Researcher: The target is inorganic pyrophosphatase from the Terrabacteria group.

Target sequence: MNKRYWNFLNKLINEHPIVIDRPAGSHHPDFDDLVYPLDYGYLEGTYSMDGGGIDIWMGKSNQNTISGVLCIIDLKKSDSEIKIVFSCNDEEIKNLKEFHNSFSQAAIWIENPNL

Starting antibody Fv, numbered sequentially along each chain: VH: EVQLQQSGAELVKPGASVKLSCTASGFDITDYSMHWVKQRPEQGLEWIGRILPLHGITKYDPKFQGKATITADTSSNTAYLQLSSLTSEDTAVYYCARGRVMDYWGQGTTLTVSS VL: DIVLTQSQKFMSTSVGDRVSVTCKASQNIYIFVAWYQQKPGQSPKALIYSASTRHSGVPDRFTGSGSGTDFTLTISNVQSEDLAEYFCQQAFASLSTFGGGTKLEIK

Here is the predicted structure of the unmutated complex.
Amino acid sequence: MNKRYWNFLNKLINEHPIVIDRPAGSHHPDFDDLVYPLDYGYLEGTYSMDGGGIDIWMGKSNQNTISGVLCIIDLKKSDSEIKIVFSCNDEEIKNLKEFHNSFSQAAIWIENPNL
Amino acid sequence: EVQLQQSGAELVKPGASVKLSCTASGFDITDYSMHWVKQRPEQGLEWIGRILPLHGITKYDPKFQGKATITADTSSNTAYLQLSSLTSEDTAVYYCARGRVMDYWGQGTTLTVSS
Amino acid sequence: DIVLTQSQKFMSTSVGDRVSVTCKASQNIYIFVAWYQQKPGQSPKALIYSASTRHSGVPDRFTGSGSGTDFTLTISNVQSEDLAEYFCQQAFASLSTFGGGTKLEIK
Repeated sequence: MNKRYWNFLNKLINEHPIVIDRPAGSHHPDFDDLVYPLDYGYLEGTYSMDGGGIDIWMGKSNQNTISGVLCIIDLKKSDSEIKIVFSCNDEEIKNLKEFHNSFSQAAIWIENPNL
Repeated sequence: EVQLQQSGAELVKPGASVKLSCTASGFDITDYSMHWVKQRPEQGLEWIGRILPLHGITKYDPKFQGKATITADTSSNTAYLQLSSLTSEDTAVYYCARGRVMDYWGQGTTLTVSS
Repeated sequence: DIVLTQSQKFMSTSVGDRVSVTCKASQNIYIFVAWYQQKPGQSPKALIYSASTRHSGVPDRFTGSGSGTDFTLTISNVQSEDLAEYFCQQAFASLSTFGGGTKLEIK
């Protein structure tokens, strides 16, 4: 696996503040029945496809580790993006996979090989 | 070897402005945020603000809004702190530091504001 | 603003002892706390980031722990050169803040 990619993700997290804009338990703005299973936000001062910051999911394992990334295709938006999955255990990762494989989204999971 | 070299001590009168410098060697400042920290005699550390030199984006503690201006010159690998309308409250040592985790610090610049 | 409180301003210990410096955040900052050592007349030096990750060259006797709002820097087998002031810092929000500091005296 390419260690450089994961080292660069660690640098992004170290250099950019995290803004939580969807706390766990809050409702998705477009799909009221869809509830955020974890704190969700973005890295301030970074850029993704939609011009906003790179998105991040905050797990509860309290480890300084990137668990992996979700690579997402959204057919409604006709776009693709990655979401960083930080400090998540296996059950949390399962829930995030389900969250991003519903409605207009499909995602693949790429585990951090350095765990 | 990573090093942050700060400009020399300054003695200035109230109401004046001063511009302090922090020149980096051993790394490119466009790869990191550059931070400024104030320390008054026998007091703790106060975060002033930071710059993301790659894009020129700044953030300040509200206490320093209007007092401090942080800039960078990427061609000289140097960050700057400008302080305006100086008062005795600005008498302090000023440090620059690399990155949000502040792994390297400059030697400090002593600023004395005296009538 | 995120306030960091170091409730003990001064601590006294002896060489070989184990001492713990505490830092409490006013809100959840996950693991994004850092610790710094400042010896008299010197610049701060980085010890720990992300709650428990030691910077390169920092002795193993310095350990960090905690998450959420409660964080601890532990110095095991205290040495005479550990005479310093210790600061916590939150690196979670874009507006960073420091704790008030804890001065460690060595008997």

Every structure and binding outcome we discuss is computed, not measured.

The first round is heavy Arg100Ser with light Phe32Met/Phe92Val. The arginine, in CDR-H3, lies along target Asn14 to Pro17. Light Phe32 contacts target Ile18, Met58 and Phe86, while light Phe92 rests on Ile18 and shares a backbone hydrogen bond with it.

Modeller: Computed binding goes down sharply, and no reliable complex emerges. Removing aromatic rings from a hydrophobic patch is a plausible cause, though the edits cannot be separated.

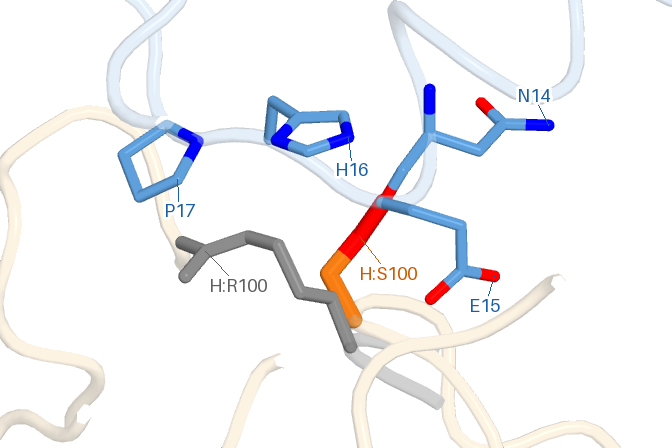
Heavy Arg100Ser beside target Asn14 to Pro17, with the old side chain gray, the new one orange and target residues blue. In every panel, a dashed line is a polar contact in that particular model; some don't hold up in repeat predictions, and the text doesn't count them.

Researcher: What about light Ile31Asn? This CDR-L1 isoleucine sits against target Asn62, Asn64 and Phe86.

Modeller: It is predicted to be highly damaging, leaving the binding mode uncertain. A polar amide is probably a poor partner for the ring of target Phe86.

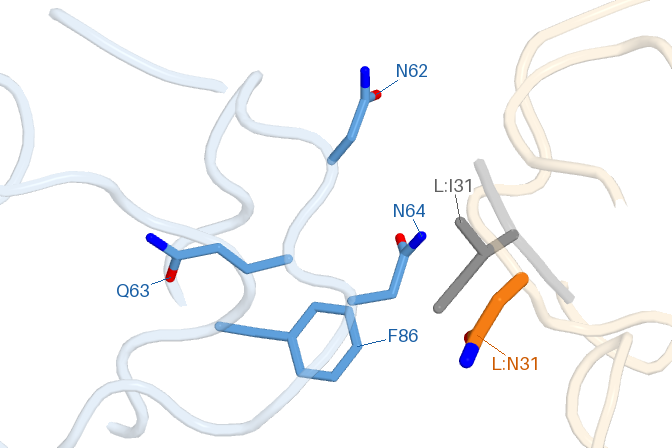
Light Ile31Asn with target Asn62, Gln63, Asn64 and Phe86.

Researcher: Next is heavy Tyr32Arg/Arg100Ser. The CDR-H1 tyrosine grazes target Glu15, and the arginine covers Asn14 to Pro17.

Modeller: The pair is predicted to be neutral, so the start remains the current lead. Heavy Ser100 hydrogen-bonds to the backbone of target Glu15, which heavy Arg32 only brushes. Gains elsewhere, including a salt bridge from heavy Arg50 to target Glu44, may offset contacts lost by light Tyr30 and Ile31.

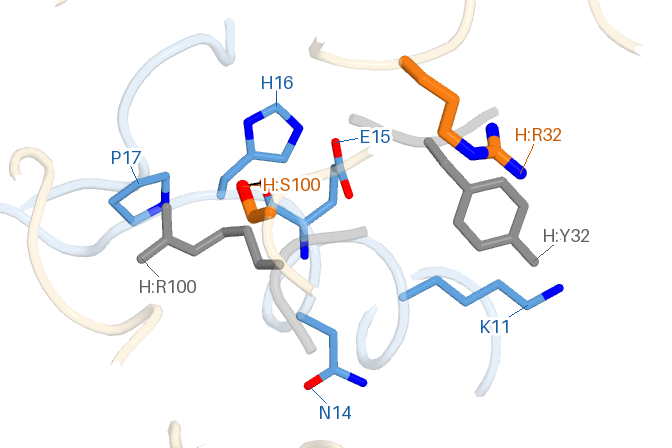
Heavy Tyr32Arg/Arg100Ser with target Lys11 and Asn14 to Pro17.

Researcher: Now heavy Arg100Asn with light Tyr30Asn/Ser94Ala. Besides the arginine's contacts, light Tyr30 touches target Ile20 and Met58 and hydrogen-bonds to Asp39, and light Ser94 meets target Pro17.

Modeller: The modelled interaction gets much weaker, with no dependable placement. Losing the tyrosine's broad nonpolar face could matter, but that edit is not isolated.

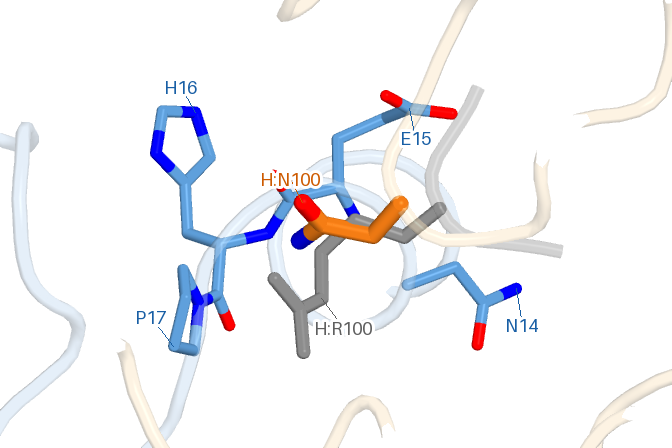
Heavy Arg100Asn with target Asn14 to Pro17.

Researcher: And light Tyr49Lys? This framework tyrosine just skims target Asn14 and Asn64.

Modeller: That is predicted to be deleterious. The lysine finds no lasting partner, and light Thr53 loses its hydrogen bond to target Asn64. The ring may help position the adjoining CDR-L2.

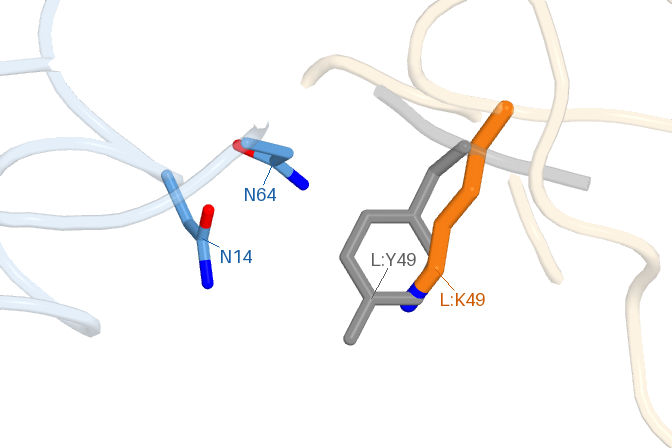
Light Tyr49Lys with target Asn14 and Asn64.

Researcher: How does light Phe32Gln fare, replacing the CDR-L1 ring against target Ile18, Met58 and Phe86?

Modeller: Computed binding drops steeply, and the complex cannot be placed with confidence. Those target side chains are all nonpolar, so they probably suit a ring far better than an amide.

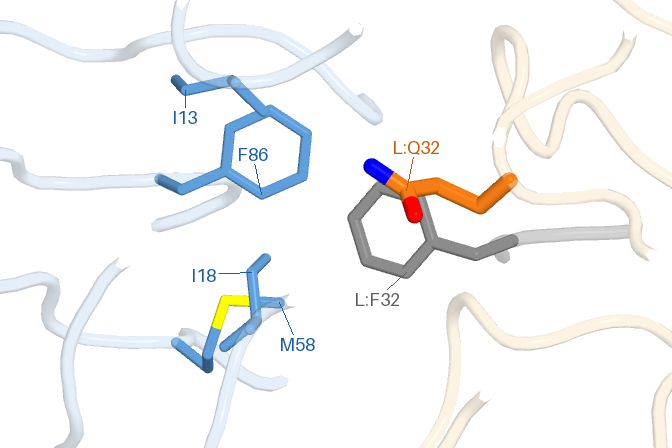
Light Phe32Gln with target Ile13, Ile18, Met58 and Phe86.

Researcher: Take heavy Tyr32Asp/Val101Gly with light Ser94His. The tyrosine and valine have marginal contact with target Glu15 and Asn14 respectively, and the serine rests on Pro17.

Modeller: Together they are predicted to be very damaging, and yield no trustworthy structure. Aspartate might repel target Glu15, glycine might loosen CDR-H3, or histidine might crowd target Pro17.

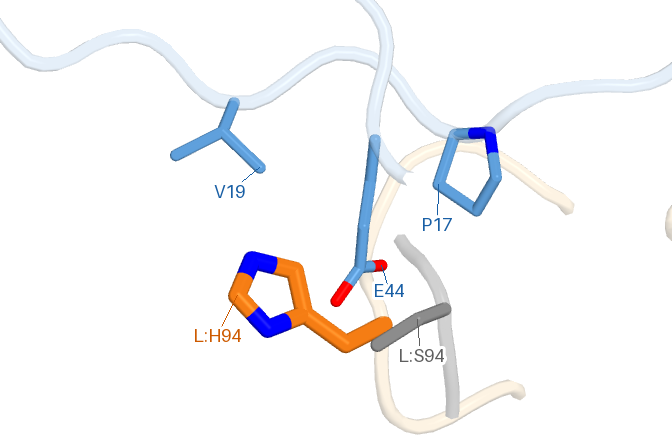
Light Ser94His with target Pro17, Val19 and Glu44.

Researcher: Then heavy His55Phe/Arg100Lys with light Tyr30Met. The CDR-H2 histidine has no regular partner, the arginine spans target Asn14 to Pro17, and the tyrosine reaches Ile20, Asp39 and Met58.

Modeller: A far weaker interaction is predicted, without a settled arrangement. Light position 30 again loses its ring, which is suggestive, but either heavy edit could contribute.

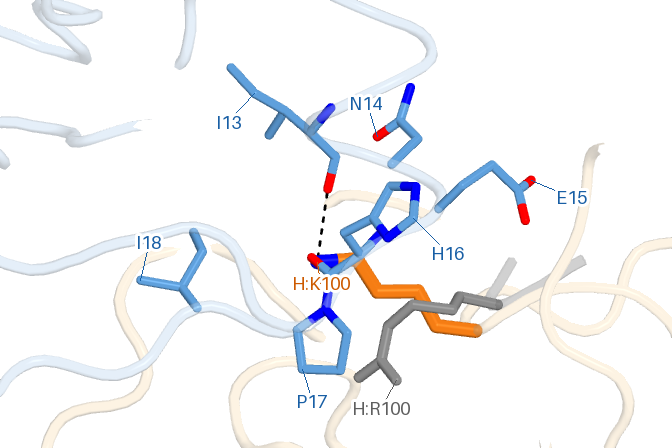
Heavy Arg100Lys with target Ile13 to Ile18.

Researcher: What about heavy His55Arg/Arg100Gln, at that unengaged histidine and the arginine along target Asn14 to Pro17?

Modeller: This is predicted to be advantageous and becomes the current lead. Heavy Arg55 leans on target Tyr47, while heavy Gln100 contacts target Glu15 and Pro17, with a backbone hydrogen bond to Glu15. Heavy Arg50 pairs with target Glu44 and light Ser50 bonds to target Asn14, although CDR-L1 sheds some contacts. The wider heavy-chain footprint may explain the gain, but neither edit can take sole credit.

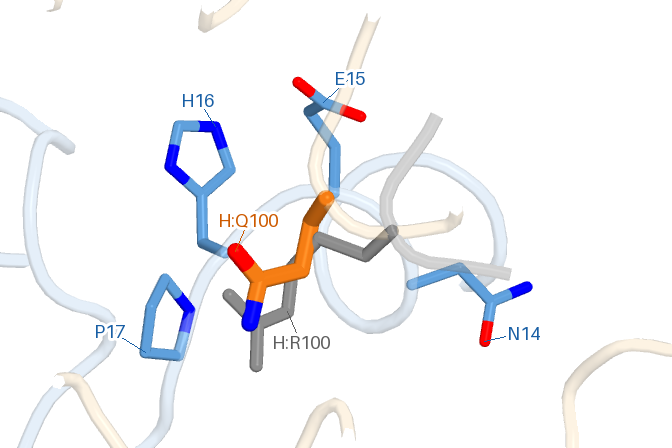
Heavy Arg100Gln with target Asn14 to Pro17.

Researcher: On that lead, consider light Ala93Leu. The CDR-L3 alanine only brushes target Pro17 and Ile18.

Modeller: Computed binding goes down a long way. Leucine makes the same faint contacts, and light Ser94 even gains contact with target Pro17, so the contacts don't explain it. Perhaps the bulk strains the loop.

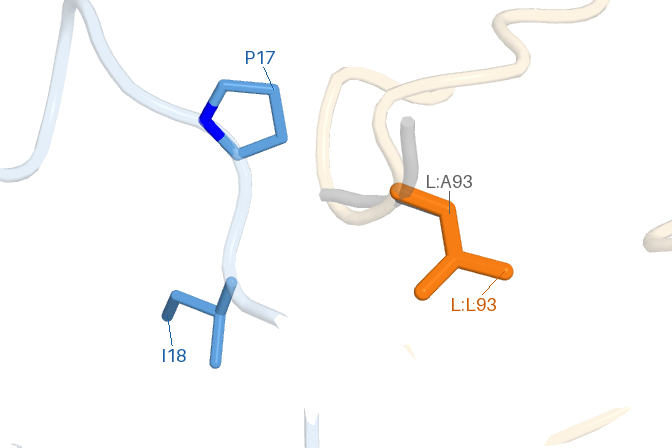
Light Ala93Leu with target Pro17 and Ile18.

Researcher: And light Ile31Leu/Ala93Met? The isoleucine now touches target Asn64 and Phe86, and the alanine is at the fringe of Pro17 and Ile18.

Modeller: The combination is predicted to be strongly deleterious. Both replacements keep their predecessors' partners, and light Ser94 again meets target Pro17. The previous round makes bulk at light position 93 a suspect, without clearing light Leu31.

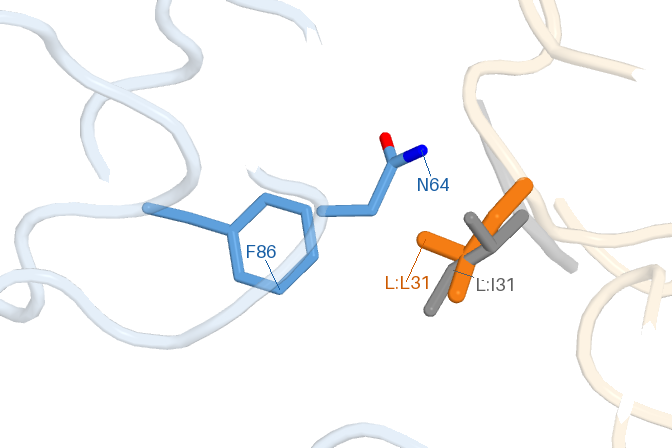
Light Ile31Leu with target Asn64 and Phe86.

Researcher: Next comes heavy Gln100His with light Tyr30Asn/Ala93Asn. The glutamine engages target Glu15 and Pro17, the tyrosine now lies on Met58 and Phe86, and the alanine skims Pro17 and Ile18.

Modeller: The modelled interaction weakens greatly, and no credible docking remains. Both light edits echo earlier losses, so this says little about histidine itself.

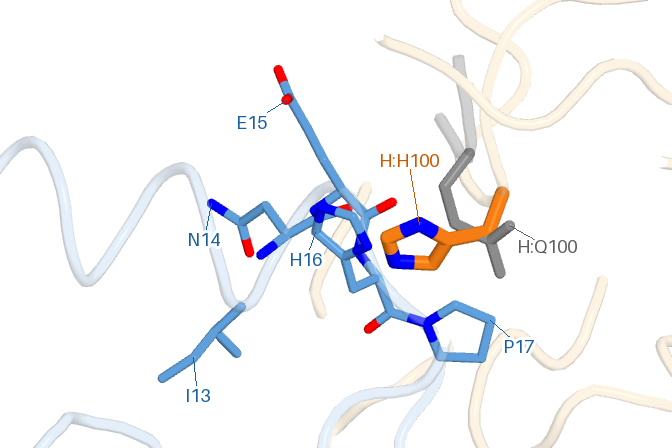
Heavy Gln100His with target Ile13 to Pro17.

Researcher: How about heavy Tyr32Trp with light Phe32Leu? The tyrosine hardly reaches target Glu15, while the phenylalanine now nestles among Ile13, Ile18 and Phe86.

Modeller: They are predicted to be severely damaging, with the complex left unresolved. Hydrophobicity alone may not substitute for the phenylalanine's flat shape, though the tryptophan could also be responsible.

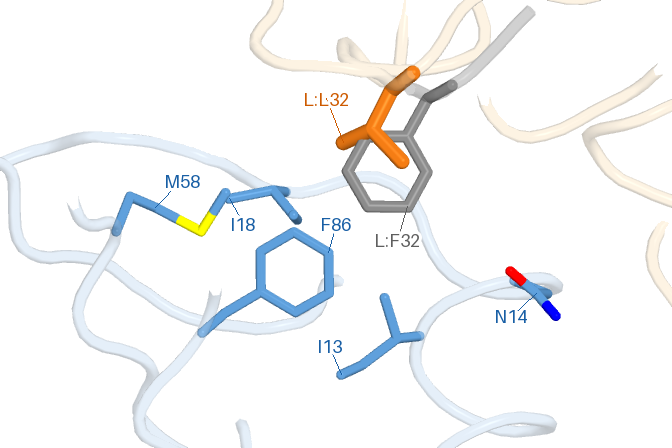
Light Phe32Leu with target Ile13, Asn14, Ile18, Met58 and Phe86.

Researcher: Now heavy Gln100Leu alone. The glutamine lies against target Glu15 and Pro17, with that backbone hydrogen bond to Glu15.

Modeller: Computed binding goes up, making this the current lead. Leucine keeps those interactions and adds target His16, while heavy Lys59 gains a salt bridge to target Glu44. The backbone bond needs no side-chain amide, and a nonpolar group probably fits better against the histidine and proline rings.

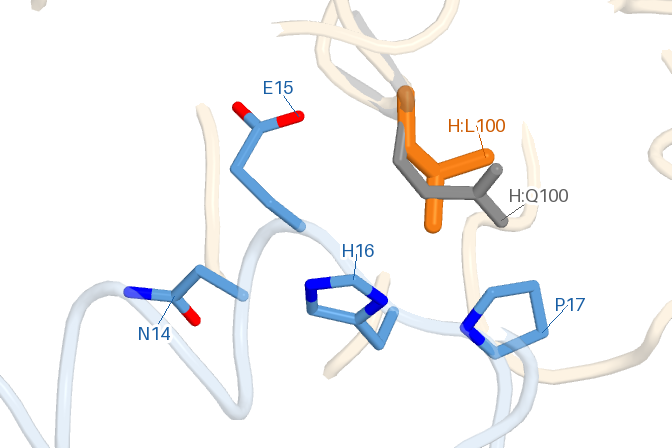
Heavy Gln100Leu with target Asn14 to Pro17.

Researcher: Consider light Tyr49Asp/Ser50Asn/Phe92Leu. The tyrosine now rests on target Asn14, the serine hydrogen-bonds to it, and the phenylalanine holds Ile18 through packing and a backbone bond.

Modeller: The modelled interaction gets much weaker. Light Asp49 loses touch with the target, although light Asn50 and Leu92 preserve the old contacts and Asn50 adds target Asn64. Despite some gains by heavy Tyr32 and light Tyr30, both salt bridges to target Glu44 vanish, as does heavy Leu100's backbone bond. The antibody may have shifted, and no single edit can be blamed.

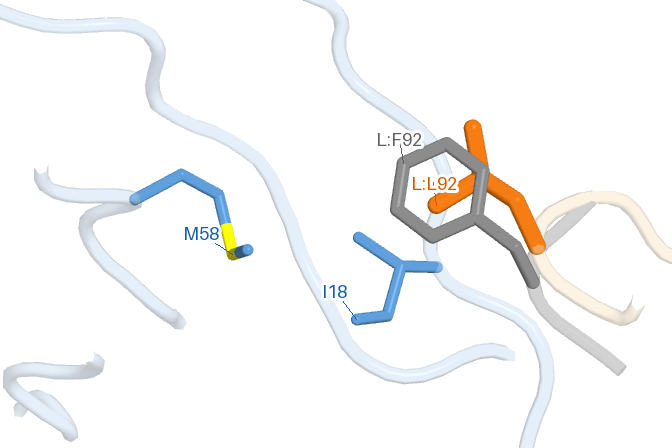
Light Phe92Leu with target Ile18 and Met58.

Researcher: What does heavy Gly99Arg do? This CDR-H3 glycine scarcely contacts target Glu15.

Modeller: It is predicted to be deleterious. Arginine lies against target Glu15 and forms a salt bridge with it, but heavy Leu100 loses its backbone bond to the same residue. The new charge pair apparently fails to repay a disturbance of the loop.

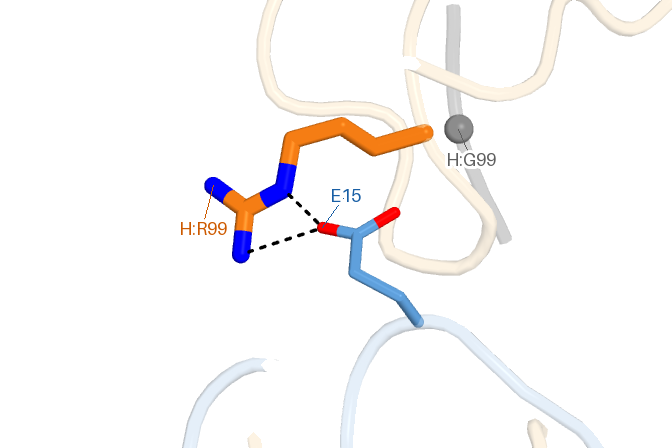
Heavy Gly99Arg with target Glu15.

Researcher: Then heavy Ile57Glu with light Val33Leu/His55Tyr. The CDR-H2 isoleucine grazes target Tyr47, and neither light residue has a consistent target contact.

Modeller: These are predicted to be beneficial, and all carry forward into the current lead. Heavy Glu57 hydrogen-bonds to target Tyr47, a natural pairing of carboxylate and hydroxyl. That is the visible gain, but light Leu33 and Tyr55, still away from the target, could help indirectly.

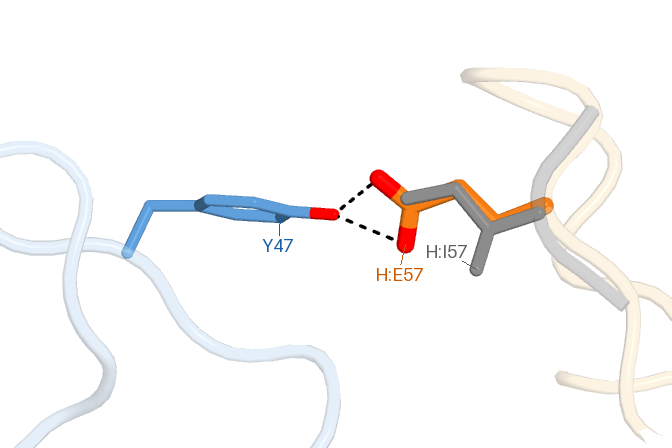
Heavy Ile57Glu with target Tyr47.

Researcher: And light Tyr30Phe, where the tyrosine lies on target Met58 and Phe86?

Modeller: It is predicted to be tolerated, with essentially no change, so the current lead keeps tyrosine. Phenylalanine holds the same contacts, suggesting that the hydroxyl is dispensable here.

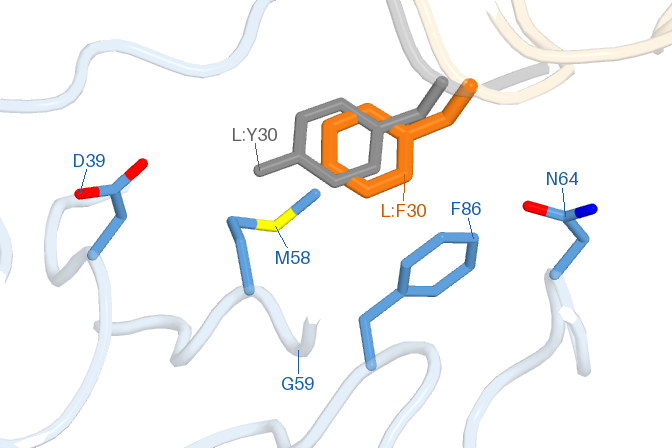
Light Tyr30Phe with target Asp39, Met58, Gly59, Asn64 and Phe86.

Researcher: Which design comes out best overall?

Modeller: The one carrying heavy His55Arg/Ile57Glu/Arg100Leu and light Val33Leu/His55Tyr. Its predicted binding is far better than the start's, and its interface is modelled with confidence.

Final sequence: VH: EVQLQQSGAELVKPGASVKLSCTASGFDITDYSMHWVKQRPEQGLEWIGRILPLRGETKYDPKFQGKATITADTSSNTAYLQLSSLTSEDTAVYYCARGLVMDYWGQGTTLTVSS VL: DIVLTQSQKFMSTSVGDRVSVTCKASQNIYIFLAWYQQKPGQSPKALIYSASTRYSGVPDRFTGSGSGTDFTLTISNVQSEDLAEYFCQQAFASLSTFGGGTKLEIK

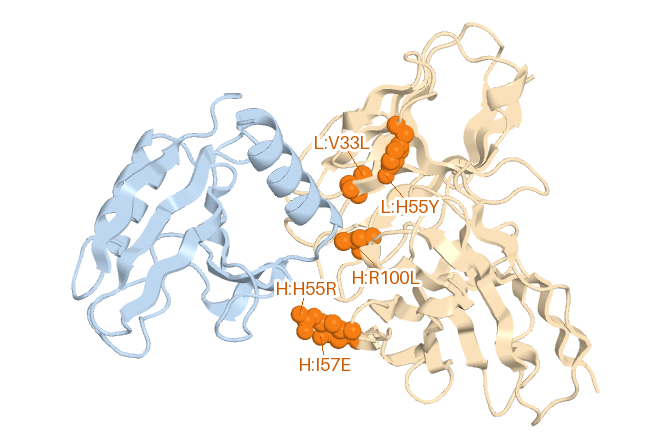
The whole final complex, with the target pale blue, the binder pale orange and side chains that differ from the start as orange spheres.

Researcher: So what does this target want from a binder?

Modeller: The predictions favor nonpolar cover for target Ile13, Ile18, Met58 and Phe86. That means an aromatic ring at light 30, isoleucine at light 31 and phenylalanine at light 32, with light Phe92 adding packing and a backbone bond at target Ile18. The evidence is most direct at light 31 and 32, where single polar replacements are computed to be very costly.

Along target Glu15 to Pro17, they favor leucine at heavy 100 with its backbone bond intact. Light Tyr49 and Ser50 attend to target Asn14. Around target Glu44 and Tyr47, the favored surface is polar: heavy Arg50 and Lys59 supply positive charge to the glutamate, light Ser94 hydrogen-bonds to it, and heavy Arg55 and Glu57 engage the tyrosine, though those two edits appear only in combinations.

The predictions argue against polar side chains on the hydrophobic patch, charge in place of light Tyr49, and bulk at light Ala93 or heavy Gly99, even when that bulk brings a new salt bridge.